# A nanobody against UPF0201 protein ENN54_02605

## The starting complex

The target was UPF0201 protein ENN54_02605 from Candidatus Thermoplasmatota, possibly a single domain of it. Every structure and binding effect described here was computed rather than measured.

Target: MEVSISAPVSATEDPERVKSAICNLFPEAAVQAHPDRLEASAHSLDMFRELLKKQQIRDTARQVLRHARRDHHLAFALNKQAAYAGAVNFAVVGHPLGVIQVTVEAEDPEALIDWLTEI

Starting nanobody: QVQLQESGGGLVQSGGSLRLSCAASRNISDFLAMGWYRQAPGNQRELVASITRVGNTLYVDSVKGRFTISRDIAENTVYLQMNSLNPEDTAVYYCKGISWSGWTQDIYWGKGTQVTVSS

Here is the predicted structure of the unmutated complex.
């Protein structure tokens, strides 16, 4: 599976905190810095899945992810401050400093959602 | 520059325990994530356990409940406690650290320590 991650870095933000936020949720991601954003790639959602379990938000995540499903992609947004604190929180569009955008290429997005949110 | 030095490997009988140590040449709180990987002959290097800067942990399913990753910031060391070892755990174990320098993600590997589990 291919996981693509993108997050803006505004002039008022500390880039190191945005890097830490991404790595807290995707510790194996290869992160690449650009002048106004971070992009990252990973091959695993294992930490993300573990955090959904530990935080006891699998039912909420299932609902969010099913509404966010695309044809062969699963696309969702995460709160940057929560990620910096090590937690998953699904973001609402319109955050002033942007969100962590995650896109997962998957042949069967419904099976992926079931796996992510399964006990 | 940054060096990671593993120790604690060796030969152990099935059912036994080992504790691996990874001493870092810099403050481990500067790493965004650290982890243990292993490679058996003929296989690809695989994740065993990881710990993020905020303390999120992940284990591969085959070691869950038997292995514990931990760290001691004062000793600048990451540990892997391995209990209930079986011959399938035989591999070279590598310590990995992820940090940042300027614009790039820096990945550091130890040289590895052999763990051999006999019947």
């Amino acid at each position: 599976m291919e996981v693509s991650i993108s997050a803006p870095v505004s002039a008022t933000e500390d880039p190191e905190r945005v890097k830490s936020a991404i790595c807290n949720l995707f510790p194996e991601a290869a992160v690449q810095a650009h002048p106004d954003r971070l992009e990252a790639s990973a091959h695993s959602l294992d930490m993300f899945r573990e955090l959904l379990k530990k935080q006891q938000i699998r039912d909420t995540a299932r609902q969010v992810l099913r509404h966010a499903r695309r044809d062969h992609h699963l696309a969702f947004a995460l709160n940057k401050q929560a990620a910096y604190a090590g937690a998953v929180n699904f973001a609402v569009v319109g955050h002033p400093l942007g969100v962590i955008q995650v896109t997962v290429e998957a042949e069967d997005p419904e099976a992926l959602i079931d796996w992510l949110t399964e006990i | 520059q940054v060096q990671l030095q593993e120790s604690g490997g060796g030969l152990v009988q099935s059912g036994g325990s080992l504790r691996l140590s990874c001493a870092a040449s810099r403050n481990i709180s500067d790493f965004l994530a650290m982890g243990w990987y292993r490679q058996a002959p003929g296989n690809q290097r695989e994740l065993v356990a990881s710990i993020t800067r905020v303390g999120n942990t992940l284990y591969v399913d085959s070691v869950k409940g038997r292995f514990t990753i931990s760290r001691d910031i004062a000793e600048n060391t990451v540990y892997l406690q391995m209990n209930s070892l079986n011959p399938e755990d035989t591999a070279v174990y590598y310590c990995k650290g992820i940090s940042w320098s300027g614009w790039t993600q820096d990945i550091y590997w130890g040289k590895g320590t052999q763990v051999t589990v006999s019947s």

Numbering is sequential along each chain, not by an antibody scheme. The binder's CDR1 lay against the target helix carrying K19, S20 and C23. CDR2 reached from target N24 across to M47 and L51, while CDR3 covered K19 and the strand containing V31. Framework K64 formed a salt bridge with target E50. All substitutions were in the binder, each candidate being built on and compared with the running best.

## CDR3 and CDR1 contacts

Q105→K replaced a CDR3 glutamine hydrogen-bonded to the backbone of target A29 and V31. Predicted affinity declined. Lysine kept only the A29 bond, perhaps because its amine cannot both donate and accept as an amide does.

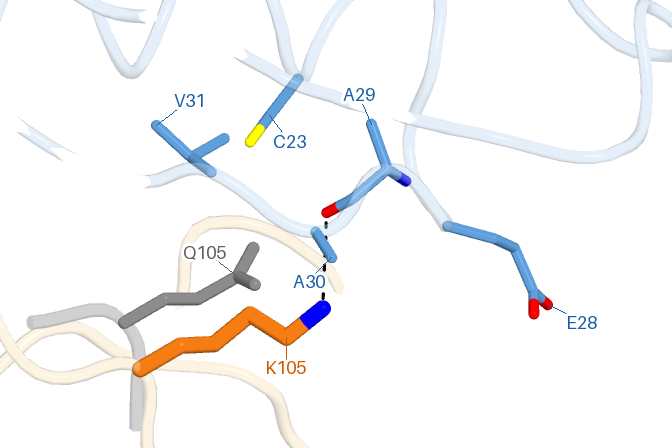
Q105→K near target A29 and V31, with the old side chain gray, the new one orange and target residues blue. Throughout, dashed lines are the polar contacts of just the one model drawn; a bond that most other predictions lack is treated as absent in the text.

A33→L enlarged a CDR1 alanine that grazed target P27. The model indicated a much weaker interface. No reliable pose emerged, suggesting that the extra bulk was hard to accommodate in this background.

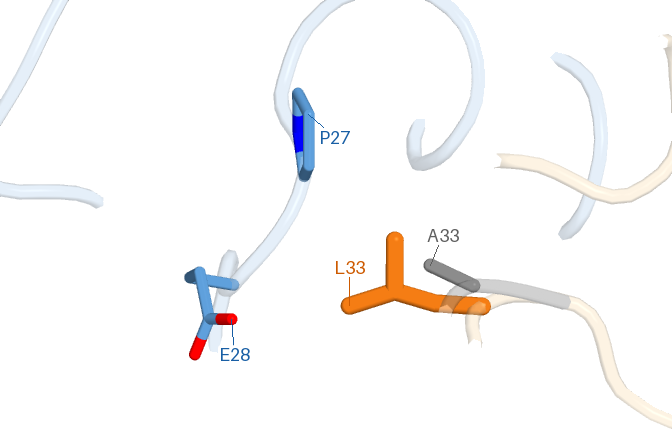
A33→L beside target P27 and E28.

G102→D altered a CDR3 glycine whose backbone hydrogen-bonded to target K19. Predicted binding was about flat against the running best. Aspartate made no steady target contact, so the glycine's bond seemed dispensable. Glycine stayed.

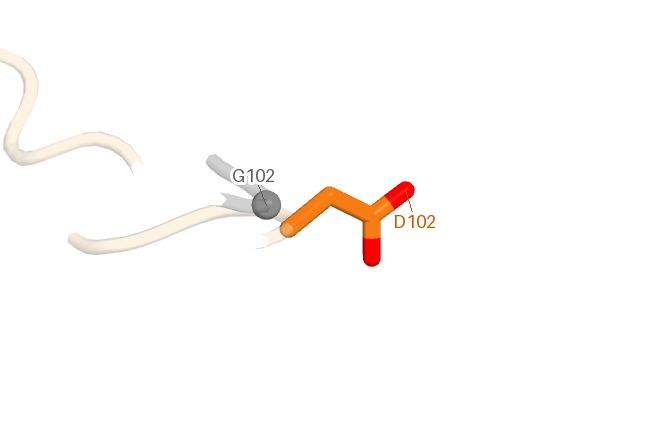
G102→D, with no target residue near enough to draw.

A33→I put a branched side chain at the light contact with target P27. Modeling suggested that the binder lost much of its affinity. As with leucine, the pose was uncertain, possibly through crowding.

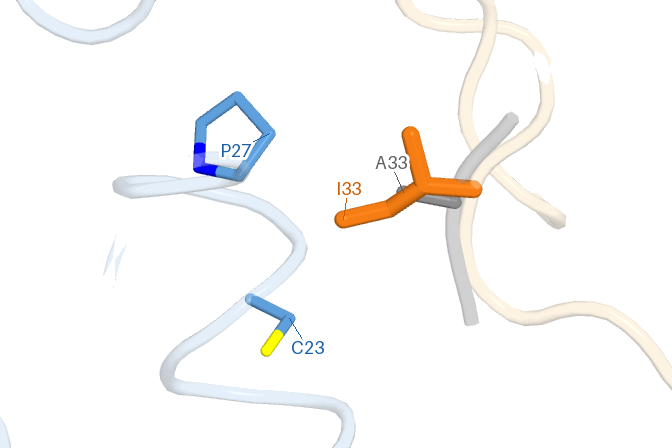
A33→I near target C23 and P27.

## CDR2 across the target helices

N56→I removed an asparagine that hydrogen-bonded to the backbone of target N24 and G86 and rested against M47 and L51. Relative to the running best, the predicted interaction was far weaker. No dependable pose formed. Isoleucine might suit the nonpolar neighbors but cannot supply those side-chain hydrogen bonds.

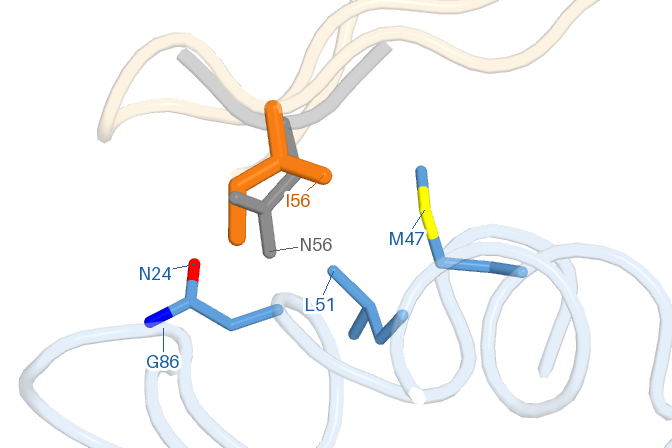
N56→I overlaid on the earlier pose, among target N24, M47, L51 and G86.

T52→Y changed a threonine nestled against target N24 and P27. The variant was predicted to be much less able to bind. It had no convincing placement; the ring was probably too large for this spot.

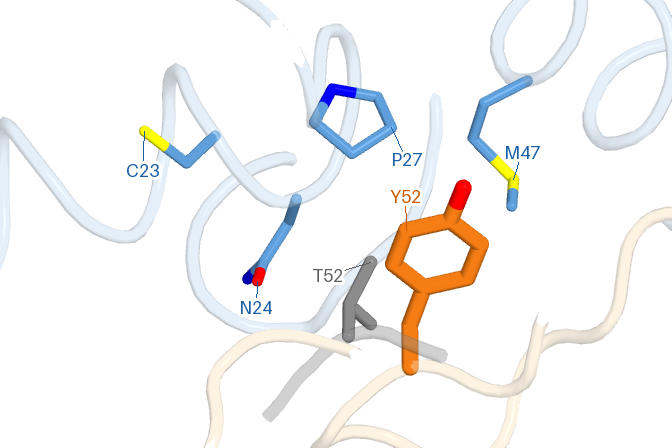
T52→Y near target C23, N24, P27 and M47.

R53→Y replaced an arginine that brushed target S20 and N24. Computed affinity fell sharply, and the pose became unreliable. Such light contacts did not explain so large a loss.

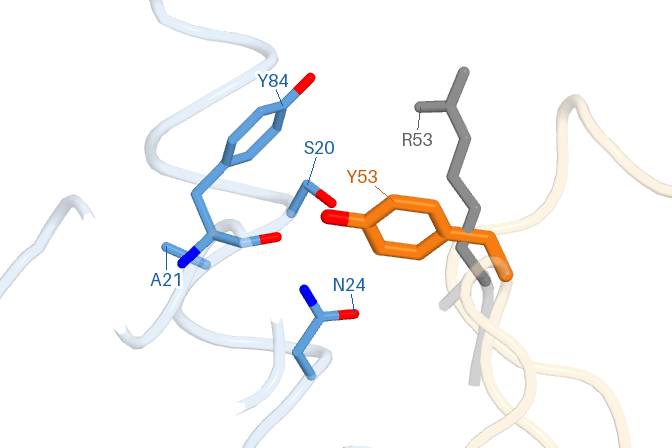
R53→Y overlaid on the earlier pose, near target S20, N24 and Y84.

R53→E/N56→A/I98→Y changed that arginine, the backbone-bonding asparagine and a CDR3 isoleucine at the edge of target P27. The model gave a greatly weakened interface with no trustworthy pose. Losing the N56 amide was a plausible cause, but the effects could not be separated.

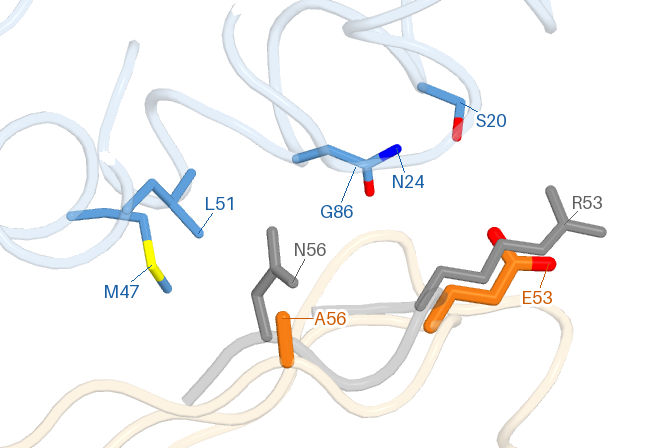
R53→E and N56→A overlaid on the earlier pose, near target S20, N24, M47 and G86.

L58→E charged a leucine lying against target D46, M47 and E50. Predicted binding was far down on the running best. The binder found no settled position, likely because glutamate faced acidic neighbors and gave methionine a poor partner.

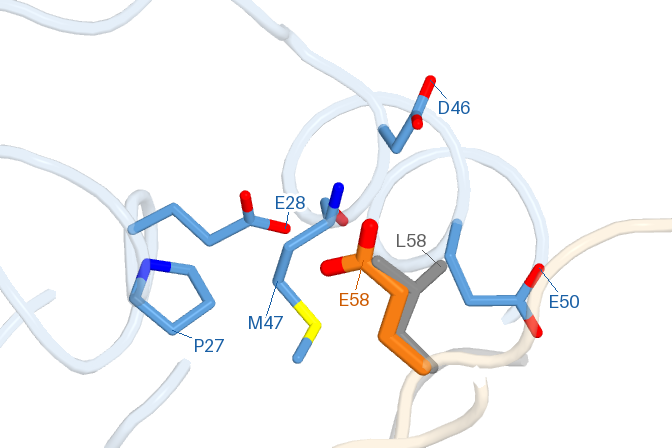
L58→E overlaid on the earlier pose, near target D46, M47 and E50.

T57→I replaced a threonine that hydrogen-bonded to target K54 through backbone and side chain. Modeling suggested that the binder gained affinity. Isoleucine only skimmed target M47 and E50, but binder T52 gained a hydrogen bond to target N24, and binder N56 settled against G86. A better-seated CDR2 may have outweighed the lost bonds. This became the running best.

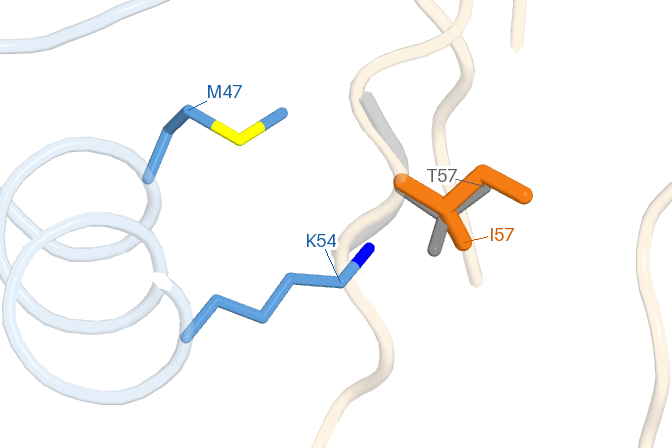
T57→I near target M47 and K54.

## Around target C23 and E28

L32→Q/A33→L/Q105→K changed the leucine against target K19, S20 and C23, the alanine near P27, and the glutamine then bonded to the A29 backbone. The predicted interaction was stronger, and all three substitutions were carried forward.

Binder Q32 touched target C23 and hydrogen-bonded to N24, L33 lay against P27 and E28, and K105 bonded to the E28 backbone. Binder W103 gained contacts with target P15, K19 and L38, while T52 lost hold of N24 and R53 lost a salt bridge to E16. A33→L and Q105→K had each lowered predicted binding alone, before T57→I. A shifted fit may have accommodated them, but no single substitution could be credited.

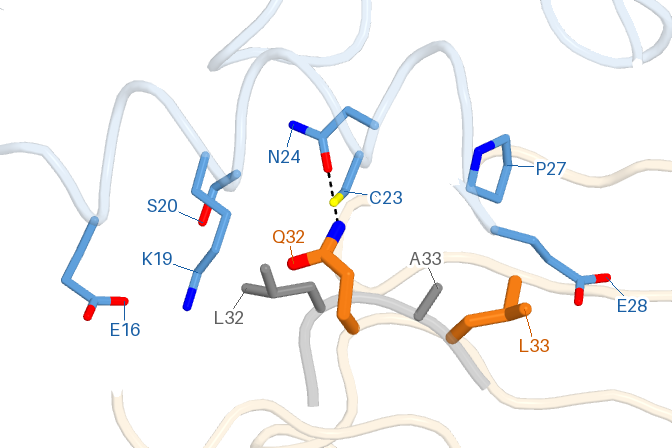
L32→Q and A33→L near target C23, N24, P27 and E28.

K96→R/W100→E/K105→I altered a salt bridge to target E28, a tryptophan against K19 and V31, and the bond to the E28 backbone. The variant was expected to be far less able to bind. No credible pose remained. Losing aromatic packing and a hydrogen-bond donor together may have been responsible.

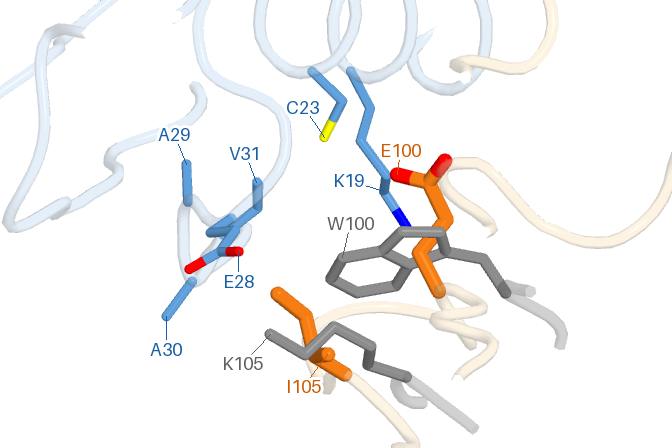
W100→E and K105→I near target K19, E28 and V31.

## CDR2 and CDR3 anchoring contacts

N56→Y/I98→F/G102→D changed the asparagine bonded to target N24 and G86, an isoleucine now against E28, and the glycine bonded to K19. Predicted affinity dropped steeply, leaving the pose unresolved. G102→D had been neutral earlier, which cast suspicion on the new rings without isolating either.

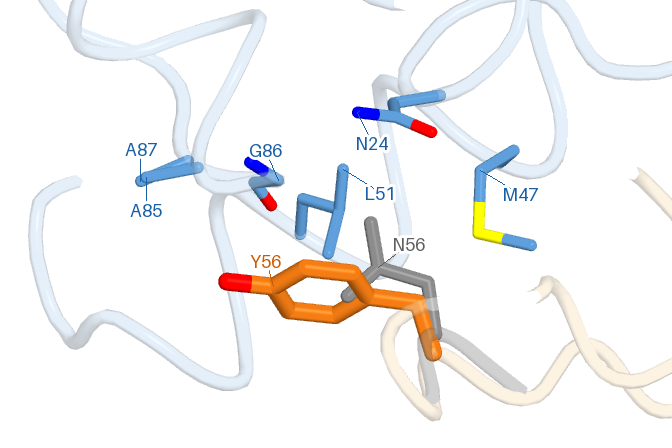
N56→Y overlaid on the earlier pose, near target N24, M47, L51 and G86.

N56→R tested a long, charged residue in place of the amide bonded to the target's N24 and G86 backbone. In the model, the interface weakened greatly and had no secure pose. Arginine can donate hydrogen bonds but was probably too long to do so here.

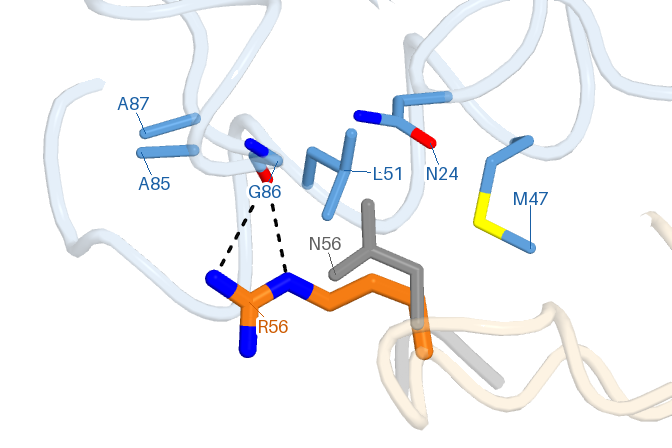
N56→R near target N24, M47, L51 and G86.

W103→F shrank the CDR3 ring that touched target P15, K19, A33 and L38. Predicted binding was up against the running best. Phenylalanine kept those contacts and added V31, while binder K105 gained a bond to the target's A29 backbone. The smaller ring apparently fitted more snugly between helix and strand, and it was kept.

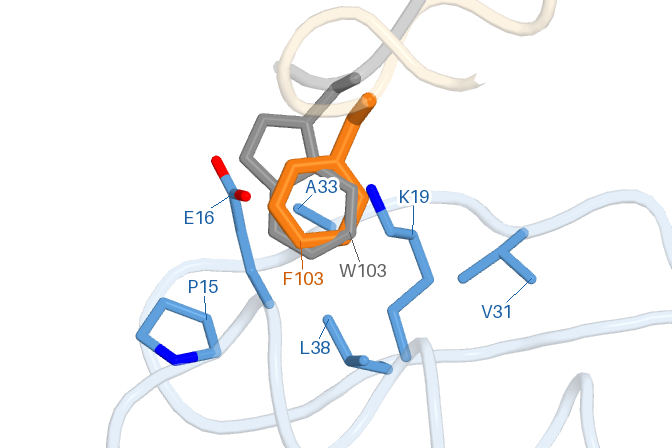
W103→F among target P15, K19, V31, A33 and L38.

N56→D swapped the backbone-bonding amide for a similarly sized carboxylate. Modeling suggested a large loss of affinity. Aspartate still touched target M47 and L51 but lost the N24 and G86 bonds, and binder L58 left M47. New contacts from binder Q32 to target C23 and W100 to A30 did not compensate. Shape alone seemed insufficient: the target backbone probably needed a donor, which a carboxylate lacks.

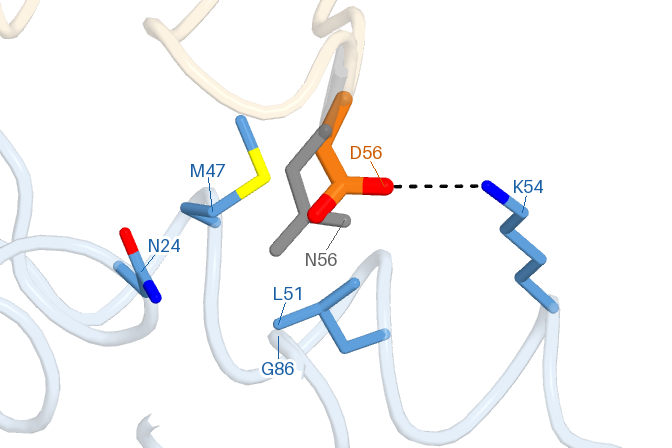
N56→D near target N24, M47, L51 and G86.

V54→N made a valine resting against target N24 polar. The predicted interaction was weaker than in the running best. Asparagine kept the contact but added no hydrogen bond, so it may have been partly buried without compensation.

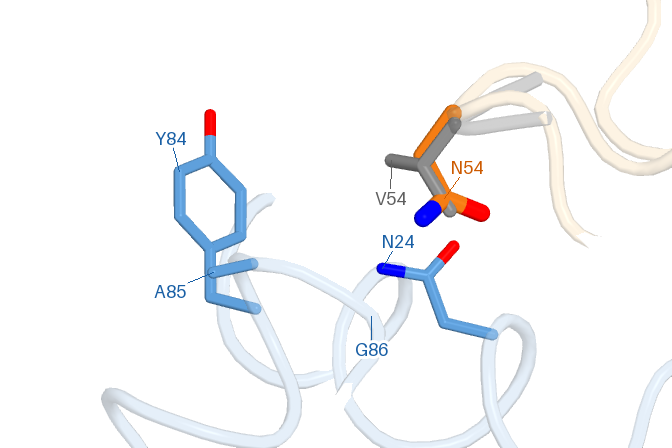
V54→N near target N24, Y84, A85 and G86.

## The assembled interface

The best design carried L32→Q/A33→L/T57→I/W103→F/Q105→K. It had a confidently modeled interface and was predicted to bind far better than the start.

Final nanobody: QVQLQESGGGLVQSGGSLRLSCAASRNISDFQLMGWYRQAPGNQRELVASITRVGNILYVDSVKGRFTISRDIAENTVYLQMNSLNPEDTAVYYCKGISWSGFTKDIYWGKGTQVTVSS

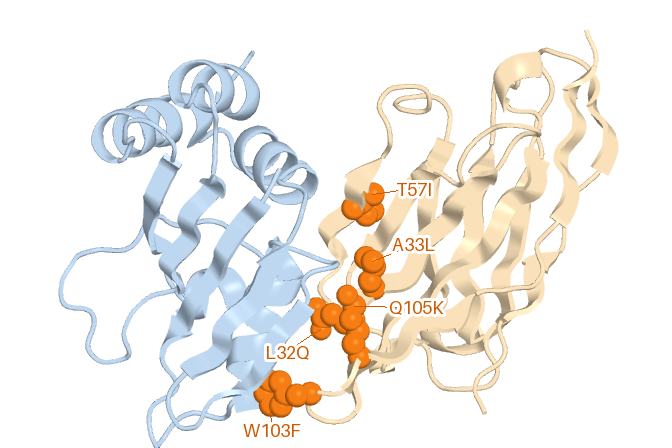
The final complex, with the target pale blue, the binder pale orange and the changed side chains as orange spheres.

## What the predictions favor

In CDR2, the predictions favored asparagine at binder position 56, a compact donor for the target's N24 and G86 backbone. Around it they preferred small T52 against target P27, nonpolar V54 against N24, L58 against M47, isoleucine at 57, and R53, which bonded to S20 in the final model.

In CDR3, they favored phenylalanine over tryptophan at 103, in the largely nonpolar patch around target P15, V31, A33 and L38. Binder W100 covered target K19, C23 and V31, while K96 and framework K64 paired with E28 and E50, though none of these was tested alone. Binder Q32, L33 and K105 were favored as a set, on the I57 background.

The predictions argued against replacing N56, against tyrosine at 52 or 53, against asparagine at 54, against an acid at 58 beside target D46 and E50, and against enlarging position 33 on its own.